# Side-chain swaps in an antibody Fv against probable small nuclear ribonucleoprotein G

The antibody Fv covers a surface of probable small nuclear ribonucleoprotein G made up of a proline-containing N-terminal segment, a hydrophobic loop with its flanking strands, and a stretch of mixed polarity near the C terminus.

Target sequence: MSKAHPPEVKKYMDKRMMLKLNGGRAVTGILRGFDPFMNVVLDDTVEECKDNTKNNIGMVVIRGNSIVMVEALDRV

Starting Fv: VH: EVQLVQSGAEVKKPGASVKVSCKASGYTFIKYVIHWVRQAPGQGLEWIGGIGPAFGLAIYRRKFQGRVTMTADTSTSTVYMELSSLRSEDTAVYYCARGGFSYLDYWGQGTLVTVSS VL: DVQVTQSPSSLSASVGDRVTITCRSSQSVKSLLYKNPLSWYLHKPGKAPQLLIYEASNRASGVPDRFSGSGSGTDFTLTISSLQPEDFATYYCMQVSGDSVTFGQGTKVEIK

Co-folded model of the target and the binder:
């Protein structure tokens, strides 16, 4: 599919997202906030470490420049 | 070295559209948001919006929502800004800029867009 | 929208003068990572803006130490301790708030 308009970040508010981070780490959580530099606030966050250990880390801020991929886990 | 190189000046008539390109080099393209900022003659700097290539997502200032579209091509490390339904007050120099954590650290050379009948 | 007001709008100064420019936002400046997301830029006609100060008080790479920034919340200051010929320019602050970026209206620093 070519030439689709990129969706706006605000459409993902209150949706569960998966973020792949630098260094092969991943987090999932509910998007609660964002800013123009793509820094985001996630709630109910689970971090999956490189060794597949899963940690519940609550409400966290993820720096936009640490994110290498984003996937919505809920319908938008 | 980080560089942002923009496409050349444009002259447009009211009601037309303009698409300005910004080719990035010297850094990992997907890690940074690219922002667009303009300056009309005699005016200050005005933020238009930004696009995050890793997200494939955009944020626009409400004033421009509906008239602006930003896209990114990761294969060429290039961002595009298209502004439609042009008016004379859209005459400005348009800059792309790389967004760090909360600031704009590297800027393109600017693209003059002139809208005149 | 957040409003950001710089003061003064213009000033005349001589080489060697200490210059102080203030930036006030209508709402407290906060980032998701708890730093003051307020930055300062220098802009000369025909050139791209140049980052001077980020996160209220950190000098960008290559920026001379005569430039300093301070402040938090709604009130921020850029100080040039000893003005040089290359510093005559227009200065802008920029605030990140919510889903938006707002520049101050600018402060033109002119030769007296």
């Amino acid at each position: 599919m070519s030439k689709a308009h990129p969706p706006e970040v605000k459409k993902y508010m209150d949706k569960r997202m998966m973020l792949k981070l630098n260094g092969g780490r991943a987090v999932t959580g509910i998007l609660r906030g964002f800013d123009p530099f793509m820094n985001v606030v996630l709630d109910d966050t689970v971090e999956e470490c490189k060794d597949n250990t899963k940690n519940n880390i609550g409400m966290v801020v993820i720096r936009g420049n640490s994110i290498v991929m984003v996937e919505a886990l809920d319908r938008v | 070295e980080v560089q942002l190189v923009q496409s050349g000046a444009e002259v447009k008539k009211p009601g037309a559209s303009v698409k300005v390109s910004c080719k990035a080099s010297g850094y990992t393209f997907i890690k940074y948001v690219i922002h667009w900022v303009r300056q009309a003659p005699g005016q200050g700097l005005e933020w238009i919006g930004g696009i995050g290539p890793a997200f494939g997502l955009a944020i626009y200032r409400r004033k421009f929502q509906g008239r602006v579209t930003m896209t990114a091509d990761t294969s060429t490390s290039t961002v595009y800004m298209e502004l439609s339904s042009l008016r004379s007050e859209d005459t400005a120099v348009y800059y792309c800029a790389r967004g760090g954590f909360s600031y704009l650290d590297y800027w393109g050379q600017g693209t003059l867009v002139t809208v005149s009948s | 929208d957040v409003q950001v007001t710089q003061s003064p709008s213009s000033l005349s100064a001589s080489v060697g003068d200490r210059v102080t420019i203030t930036c006030r936002s209508s709402q407290s400046v906060k980032s998701l990572l708890y730093k003051n997301p307020l930055s300062w830029y220098l802009h000369k006609p025909g050139k791209a803006p140049q980052l001077l100060i980020y996160e209220a008080s950190n000098r960008a790479s290559g920026v001379p130490d005569r430039f300093s920034g301070s402040g938090s919340g709604t009130d921020f200051t850029l100080t040039i301790s000893s003005l040089q010929p290359e510093d005559f320019a227009t200065y802008y602050c920029m605030q990140v708030s919510g889903d938006s970026v707002t520049f101050g209206q600018g402060t033109k620093v002119e030769i007296k």

All structures and outcomes here are computed predictions, and none has been checked by experiment. Numbering is sequential along each chain. Binder residues are labelled heavy or light, and unlabelled residues belong to the target. Each variant makes one swap in the parent, the best design up to that point.

## 1. Heavy G to I at position 52

Heavy G52, in CDR-H2, only grazes M38. With isoleucine, predicted binding is much weaker, and the parent is kept. The variant cannot be placed reliably on the target, which suggests there is no room for a branched side chain.

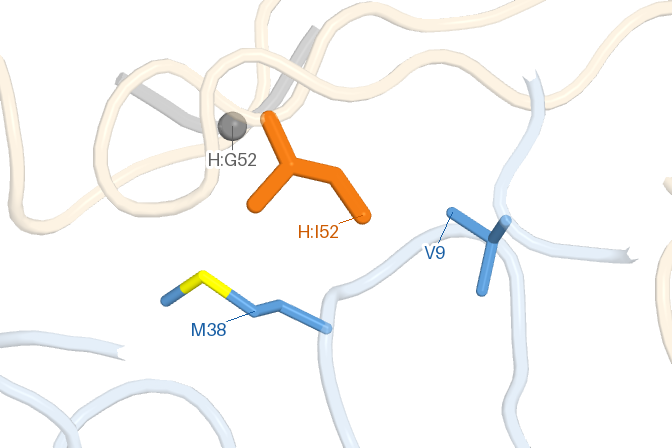
Heavy G to I at position 52 near V9 and M38, with the old side chain gray, the new one orange and target residues blue. In every panel, a dashed line is a polar contact in that particular model; a bond that most other predictions lack is treated as absent in the text.

## 2. Light L to A at position 32

Light L32, in CDR-L1, makes marginal contact with V41. Alanine leaves predicted binding about the same and is not adopted. It has no persistent target contact, so the leucine probably contributes little in this parent.

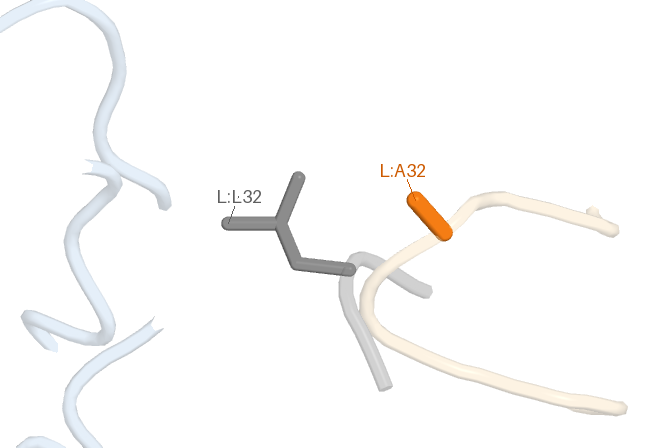
Light L to A at position 32, with the old binder overlaid on the new pose and no target residue close enough to draw.

## 3. Light L to Y at position 32

The same light L32, at the edge of V41, becomes tyrosine. Predicted binding is essentially unchanged, and leucine stays. The ring only brushes V61, apparently finding no pocket to fill.

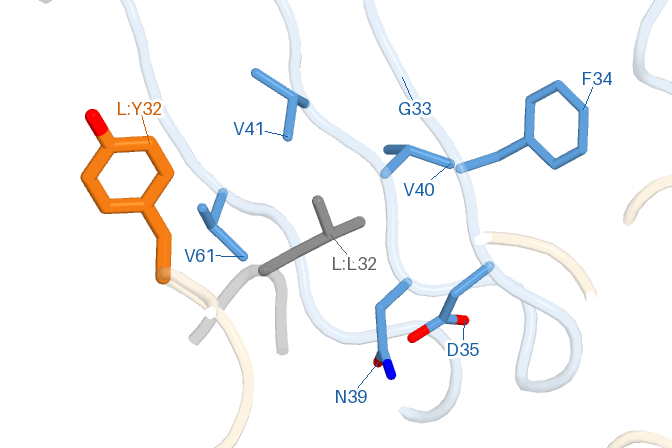
Light L to Y at position 32, with target residues including F34, V41 and V61.

## 4. Heavy F to Q at position 55

Heavy F55, in CDR-H2, rests against M38, I67 and V70. The glutamine variant is predicted to bind much more tightly and becomes the parent. Glutamine keeps those contacts and adds a hydrogen bond to the G64 backbone, while heavy I51 gains contact with P6. The amide probably satisfies a polar backbone group beside the hydrophobic patch, which a phenyl ring cannot do.

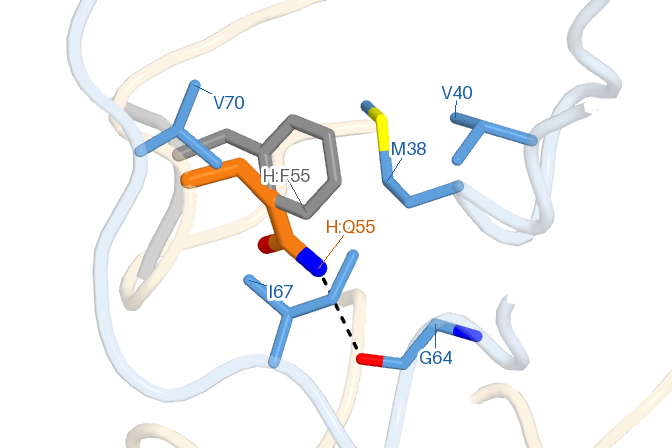
Heavy F to Q at position 55, with M38, G64, I67 and V70.

## 5. Heavy G to V at position 100

Heavy G100, in CDR-H3, has only glancing contact with F37. Valine gives a predicted gain and is carried forward. It lies against N65, and may help both by filling empty space and by making the loop less flexible.

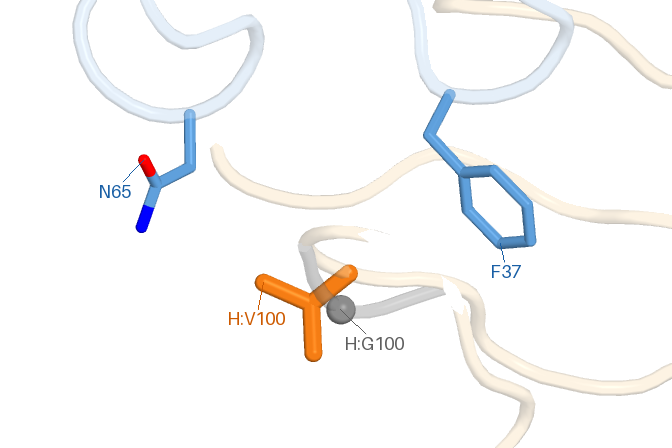
Heavy G to V at position 100, with F37 and N65.

## 6. Light S to P at position 100

Light S100, in CDR-L3, just reaches P36. Proline is predicted to destabilize the complex greatly, so serine stays. The P36 contact remains marginal, but light D99 leaves F34, heavy V100 leaves N65, and heavy H35 loses a hydrogen bond to the P36 backbone. Proline may reshape the loop, with effects that spread across the interface.

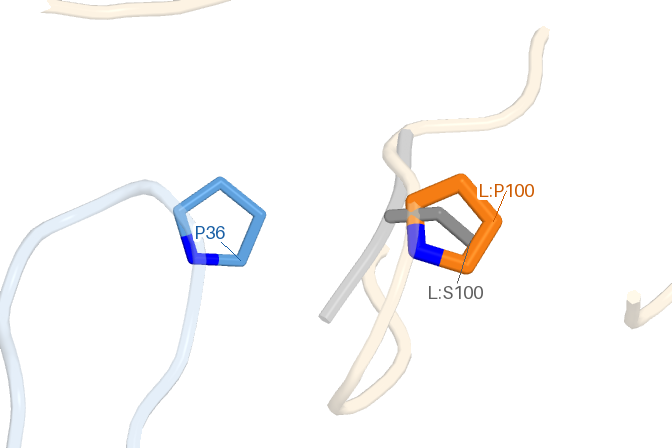
Light S to P at position 100, beside P36.

## 7. Heavy A to V at position 54

Heavy A54, in CDR-H2, sits against V68. Valine brings a large predicted loss and is dropped. It still meets V68, so the contacts do not explain the result, though crowding is one possibility.

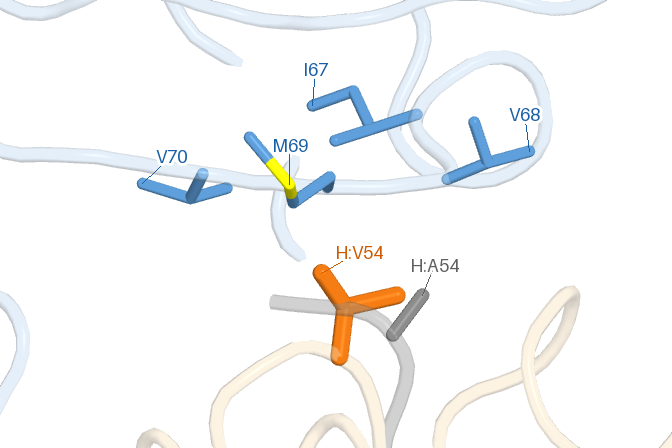
Heavy A to V at position 54, with I67, V68, M69 and V70.

## 8. Heavy Q to F at position 55

Heavy Q55 contacts M38, I67 and V70 and hydrogen-bonds to the G64 backbone. The phenylalanine variant is predicted to bind much more weakly, and glutamine stays. The ring keeps the nonpolar contacts but lacks the G64 bond, and a backbone bond between heavy A58 and V9 also disappears. This mirrors variant 4 and supports a role for the amide.

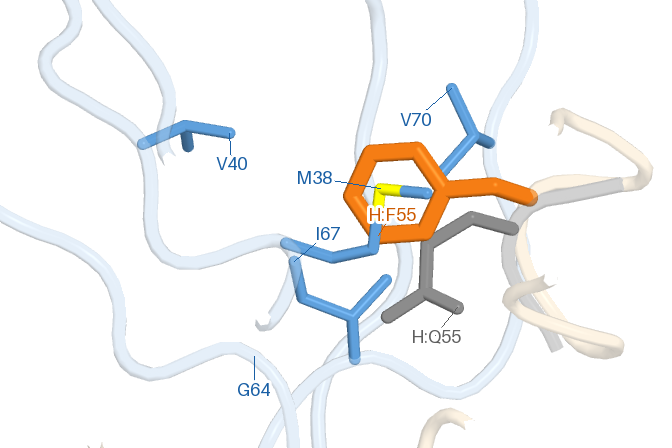
Heavy Q to F at position 55, with M38, G64, I67 and V70.

## 9. Heavy Q to V at position 55

Valine replaces heavy Q55, which links the G64 backbone with M38, I67 and V70. Predicted binding is far weaker, and the parent stands. Valine reaches the same hydrophobic residues but cannot bond to G64. Since small and large nonpolar side chains both fall short, the missing hydrogen bond is the likely common cause.

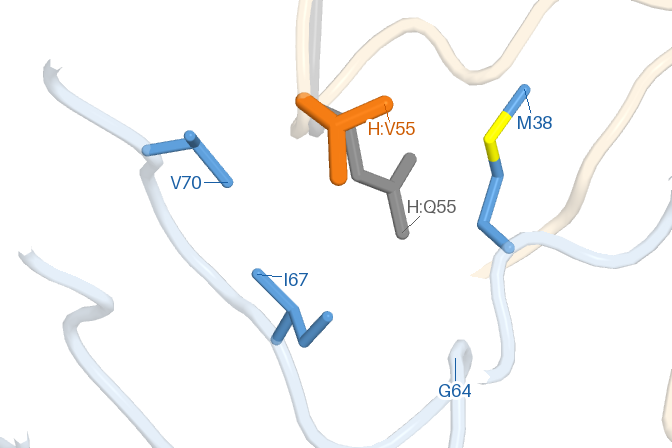
Heavy Q to V at position 55, with M38, G64, I67 and V70.

## 10. Light G to S at position 98

Light G98, in CDR-L3, skims F34, D35 and P36. Serine makes no appreciable difference to predicted binding and is not kept. Its contacts are equally faint. Light Y34 loses D35 and light D99 loses F34, suggesting that those interactions are dispensable.

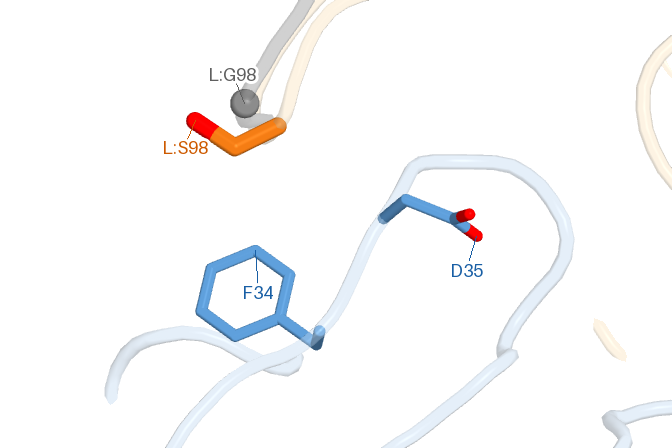
Light G to S at position 98, with F34 and D35.

## 11. Light S to I at position 100

Light S100, on the fringe of P36, becomes isoleucine. The result is a large predicted loss, and serine is retained. The modelled binding mode is too uncertain to assign contacts. Taken with the proline result, this suggests that the loop needs a small, polar or conformationally accommodating residue here.

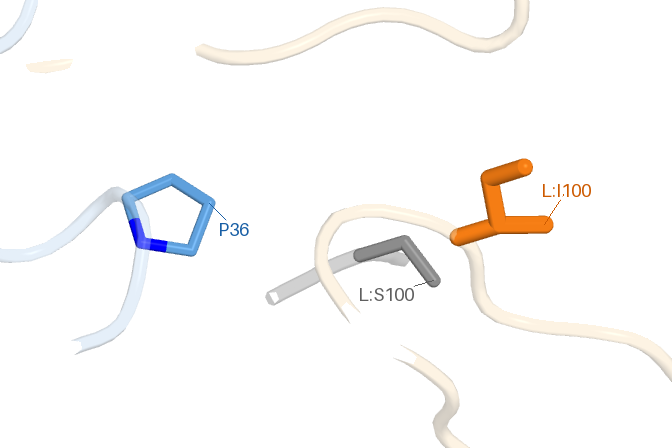
Light S to I at position 100, beside P36.

## 12. Heavy F to D at position 101

Heavy F101, in CDR-H3, leans on R63 and hydrogen-bonds to N39 through its own backbone. Aspartate is predicted to stabilize the complex, and this variant becomes the parent. The N39 bond persists, and a new salt bridge with R63 is the likely source of the gain.

Other shifts may contribute. The heavy K31 backbone bonds to N65 and light L32 settles against F34 and V40, while light L33 and light Y34 give up interactions with D35.

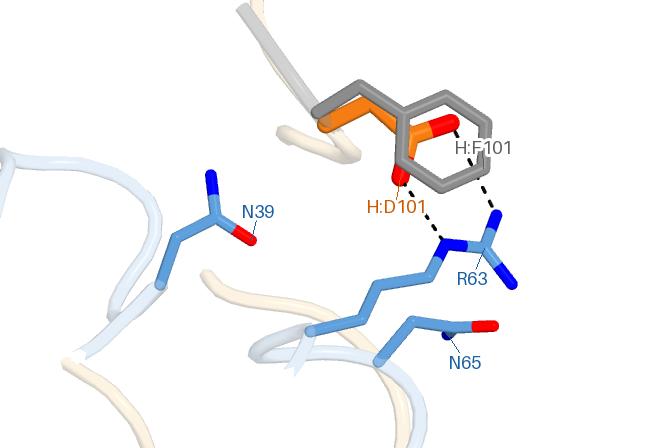
Heavy F to D at position 101, with N39, R63 and N65.

## 13. Light D to A at position 99

Light D99, in CDR-L3, lies against F34. With alanine, predicted binding holds level, and the parent is unchanged. Alanine also contacts F34, so the carboxylate appears unnecessary.

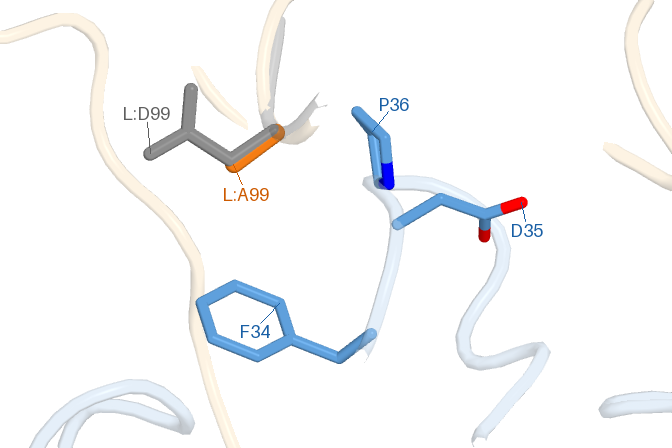
Light D to A at position 99, with F34, D35 and P36.

## 14. Light M to Q at position 94

Light M94, in CDR-L3, makes slight contact with F37. The glutamine variant is predicted to bind about as tightly and is not adopted. Glutamine has no lasting target contact, while light V101 picks up F37. Heavy H35 loses its bond to the P36 backbone, so that loss alone probably does not explain variant 6.

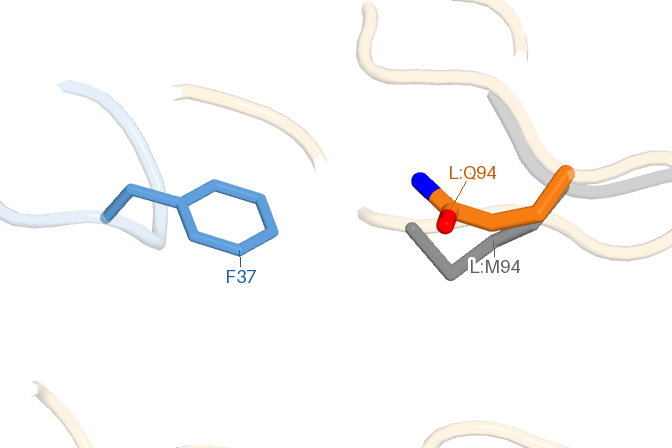
Light M to Q at position 94, near F37.

## 15. Heavy G to W at position 99

Heavy G99, in CDR-H3, grazes F37. Tryptophan is predicted to destabilize the complex severely, and glycine stays. No reliable arrangement of the complex emerges. The indole is probably too bulky for the space around F37.

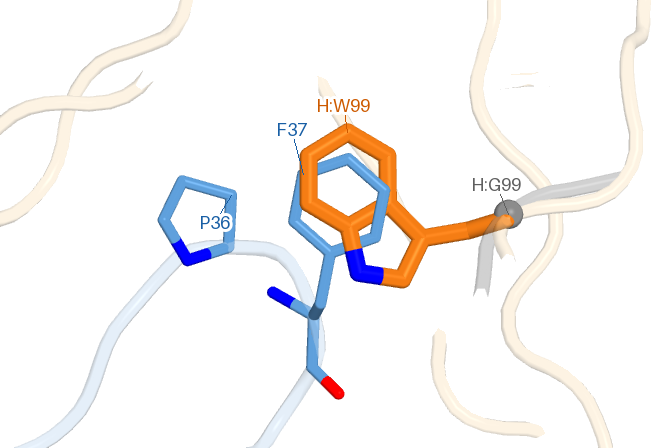
Heavy G to W at position 99, with the variant overlaid on the parent's pose near P36 and F37.

## 16. Heavy A to T at position 58

Heavy A58, in CDR-H2, forms backbone-to-backbone hydrogen bonds with P7 and V9. The swap is neutral for predicted binding, and alanine remains. Threonine preserves those bonds, contacts P6 and adds hydrogen bonds to the P6 and P7 backbones. These additions may only repay the cost of removing water from its hydroxyl.

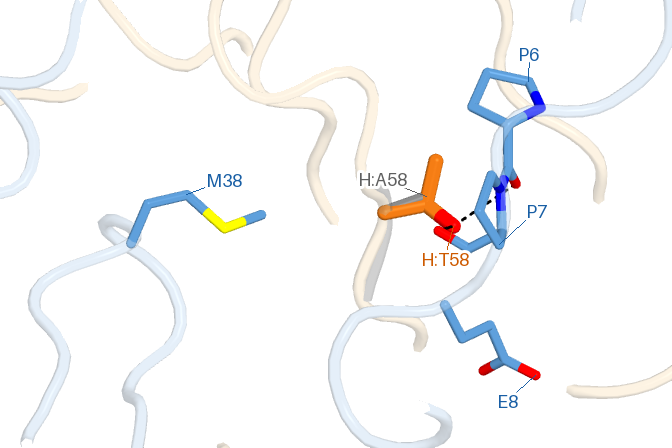
Heavy A to T at position 58, with P6, P7, E8 and M38.

## 17. Light L to D at position 33

Light L33, in CDR-L1, rests on V61 and R63. Predicted binding is comparable with aspartate, and the swap is not kept. The new side chain makes no consistent target contact, even with R63. An acid near this arginine apparently helps only when positioned to pair with it.

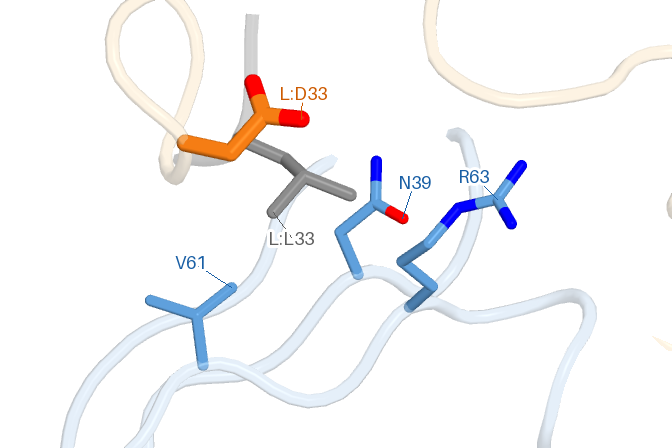
Light L to D at position 33, with N39, V61 and R63.

## The final design and what the target favors

The best design is variant 12, which is predicted to bind much more tightly than the start. It carries three heavy-chain swaps: F to Q at position 55, G to V at position 100 and F to D at position 101.

Final Fv: VH: EVQLVQSGAEVKKPGASVKVSCKASGYTFIKYVIHWVRQAPGQGLEWIGGIGPAQGLAIYRRKFQGRVTMTADTSTSTVYMELSSLRSEDTAVYYCARGVDSYLDYWGQGTLVTVSS VL: DVQVTQSPSSLSASVGDRVTITCRSSQSVKSLLYKNPLSWYLHKPGKAPQLLIYEASNRASGVPDRFSGSGSGTDFTLTISSLQPEDFATYYCMQVSGDSVTFGQGTKVEIK

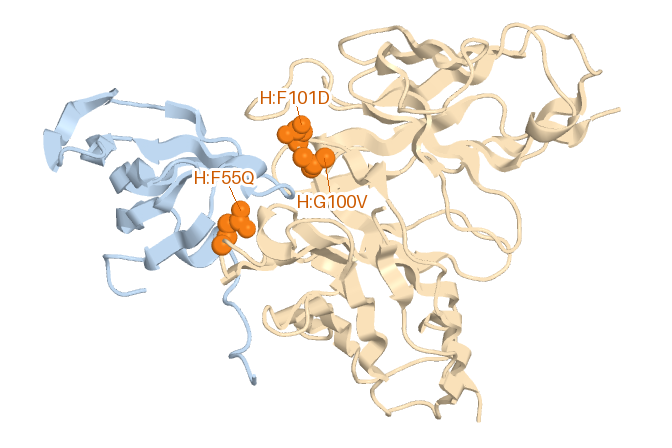
The final complex, with the target pale blue, the binder pale orange and side chains that differ from the start as orange spheres.

In the model, P36 and F37 sit in a largely hydrophobic cradle formed by heavy V33, H35, W47, I59 and L104 and by light V96 and V101. Heavy L57 and the backbone of heavy A58 hold the target's N-terminal segment. Of these positions only heavy 58 is varied, so the roles of the others are inferred from contacts.

Around this core, the predictions favor side chains matched to specific partners. They prefer glutamine at heavy 55 to reach the G64 backbone while lying against M38, I67 and V70, valine at heavy 100 against N65, and aspartate at heavy 101 opposite R63. The swaps tried at heavy 58 and light 32, 33, 94, 98 and 99 matter little, although light L32 is varied only before it acquires its broader final contacts.

The predictions disfavor added bulk at heavy G52, A54 and G99, nonpolar replacements for heavy Q55, and proline or isoleucine at light S100. They generally favor keeping these small residues small, since sparse contact with this target need not mean there is room to grow.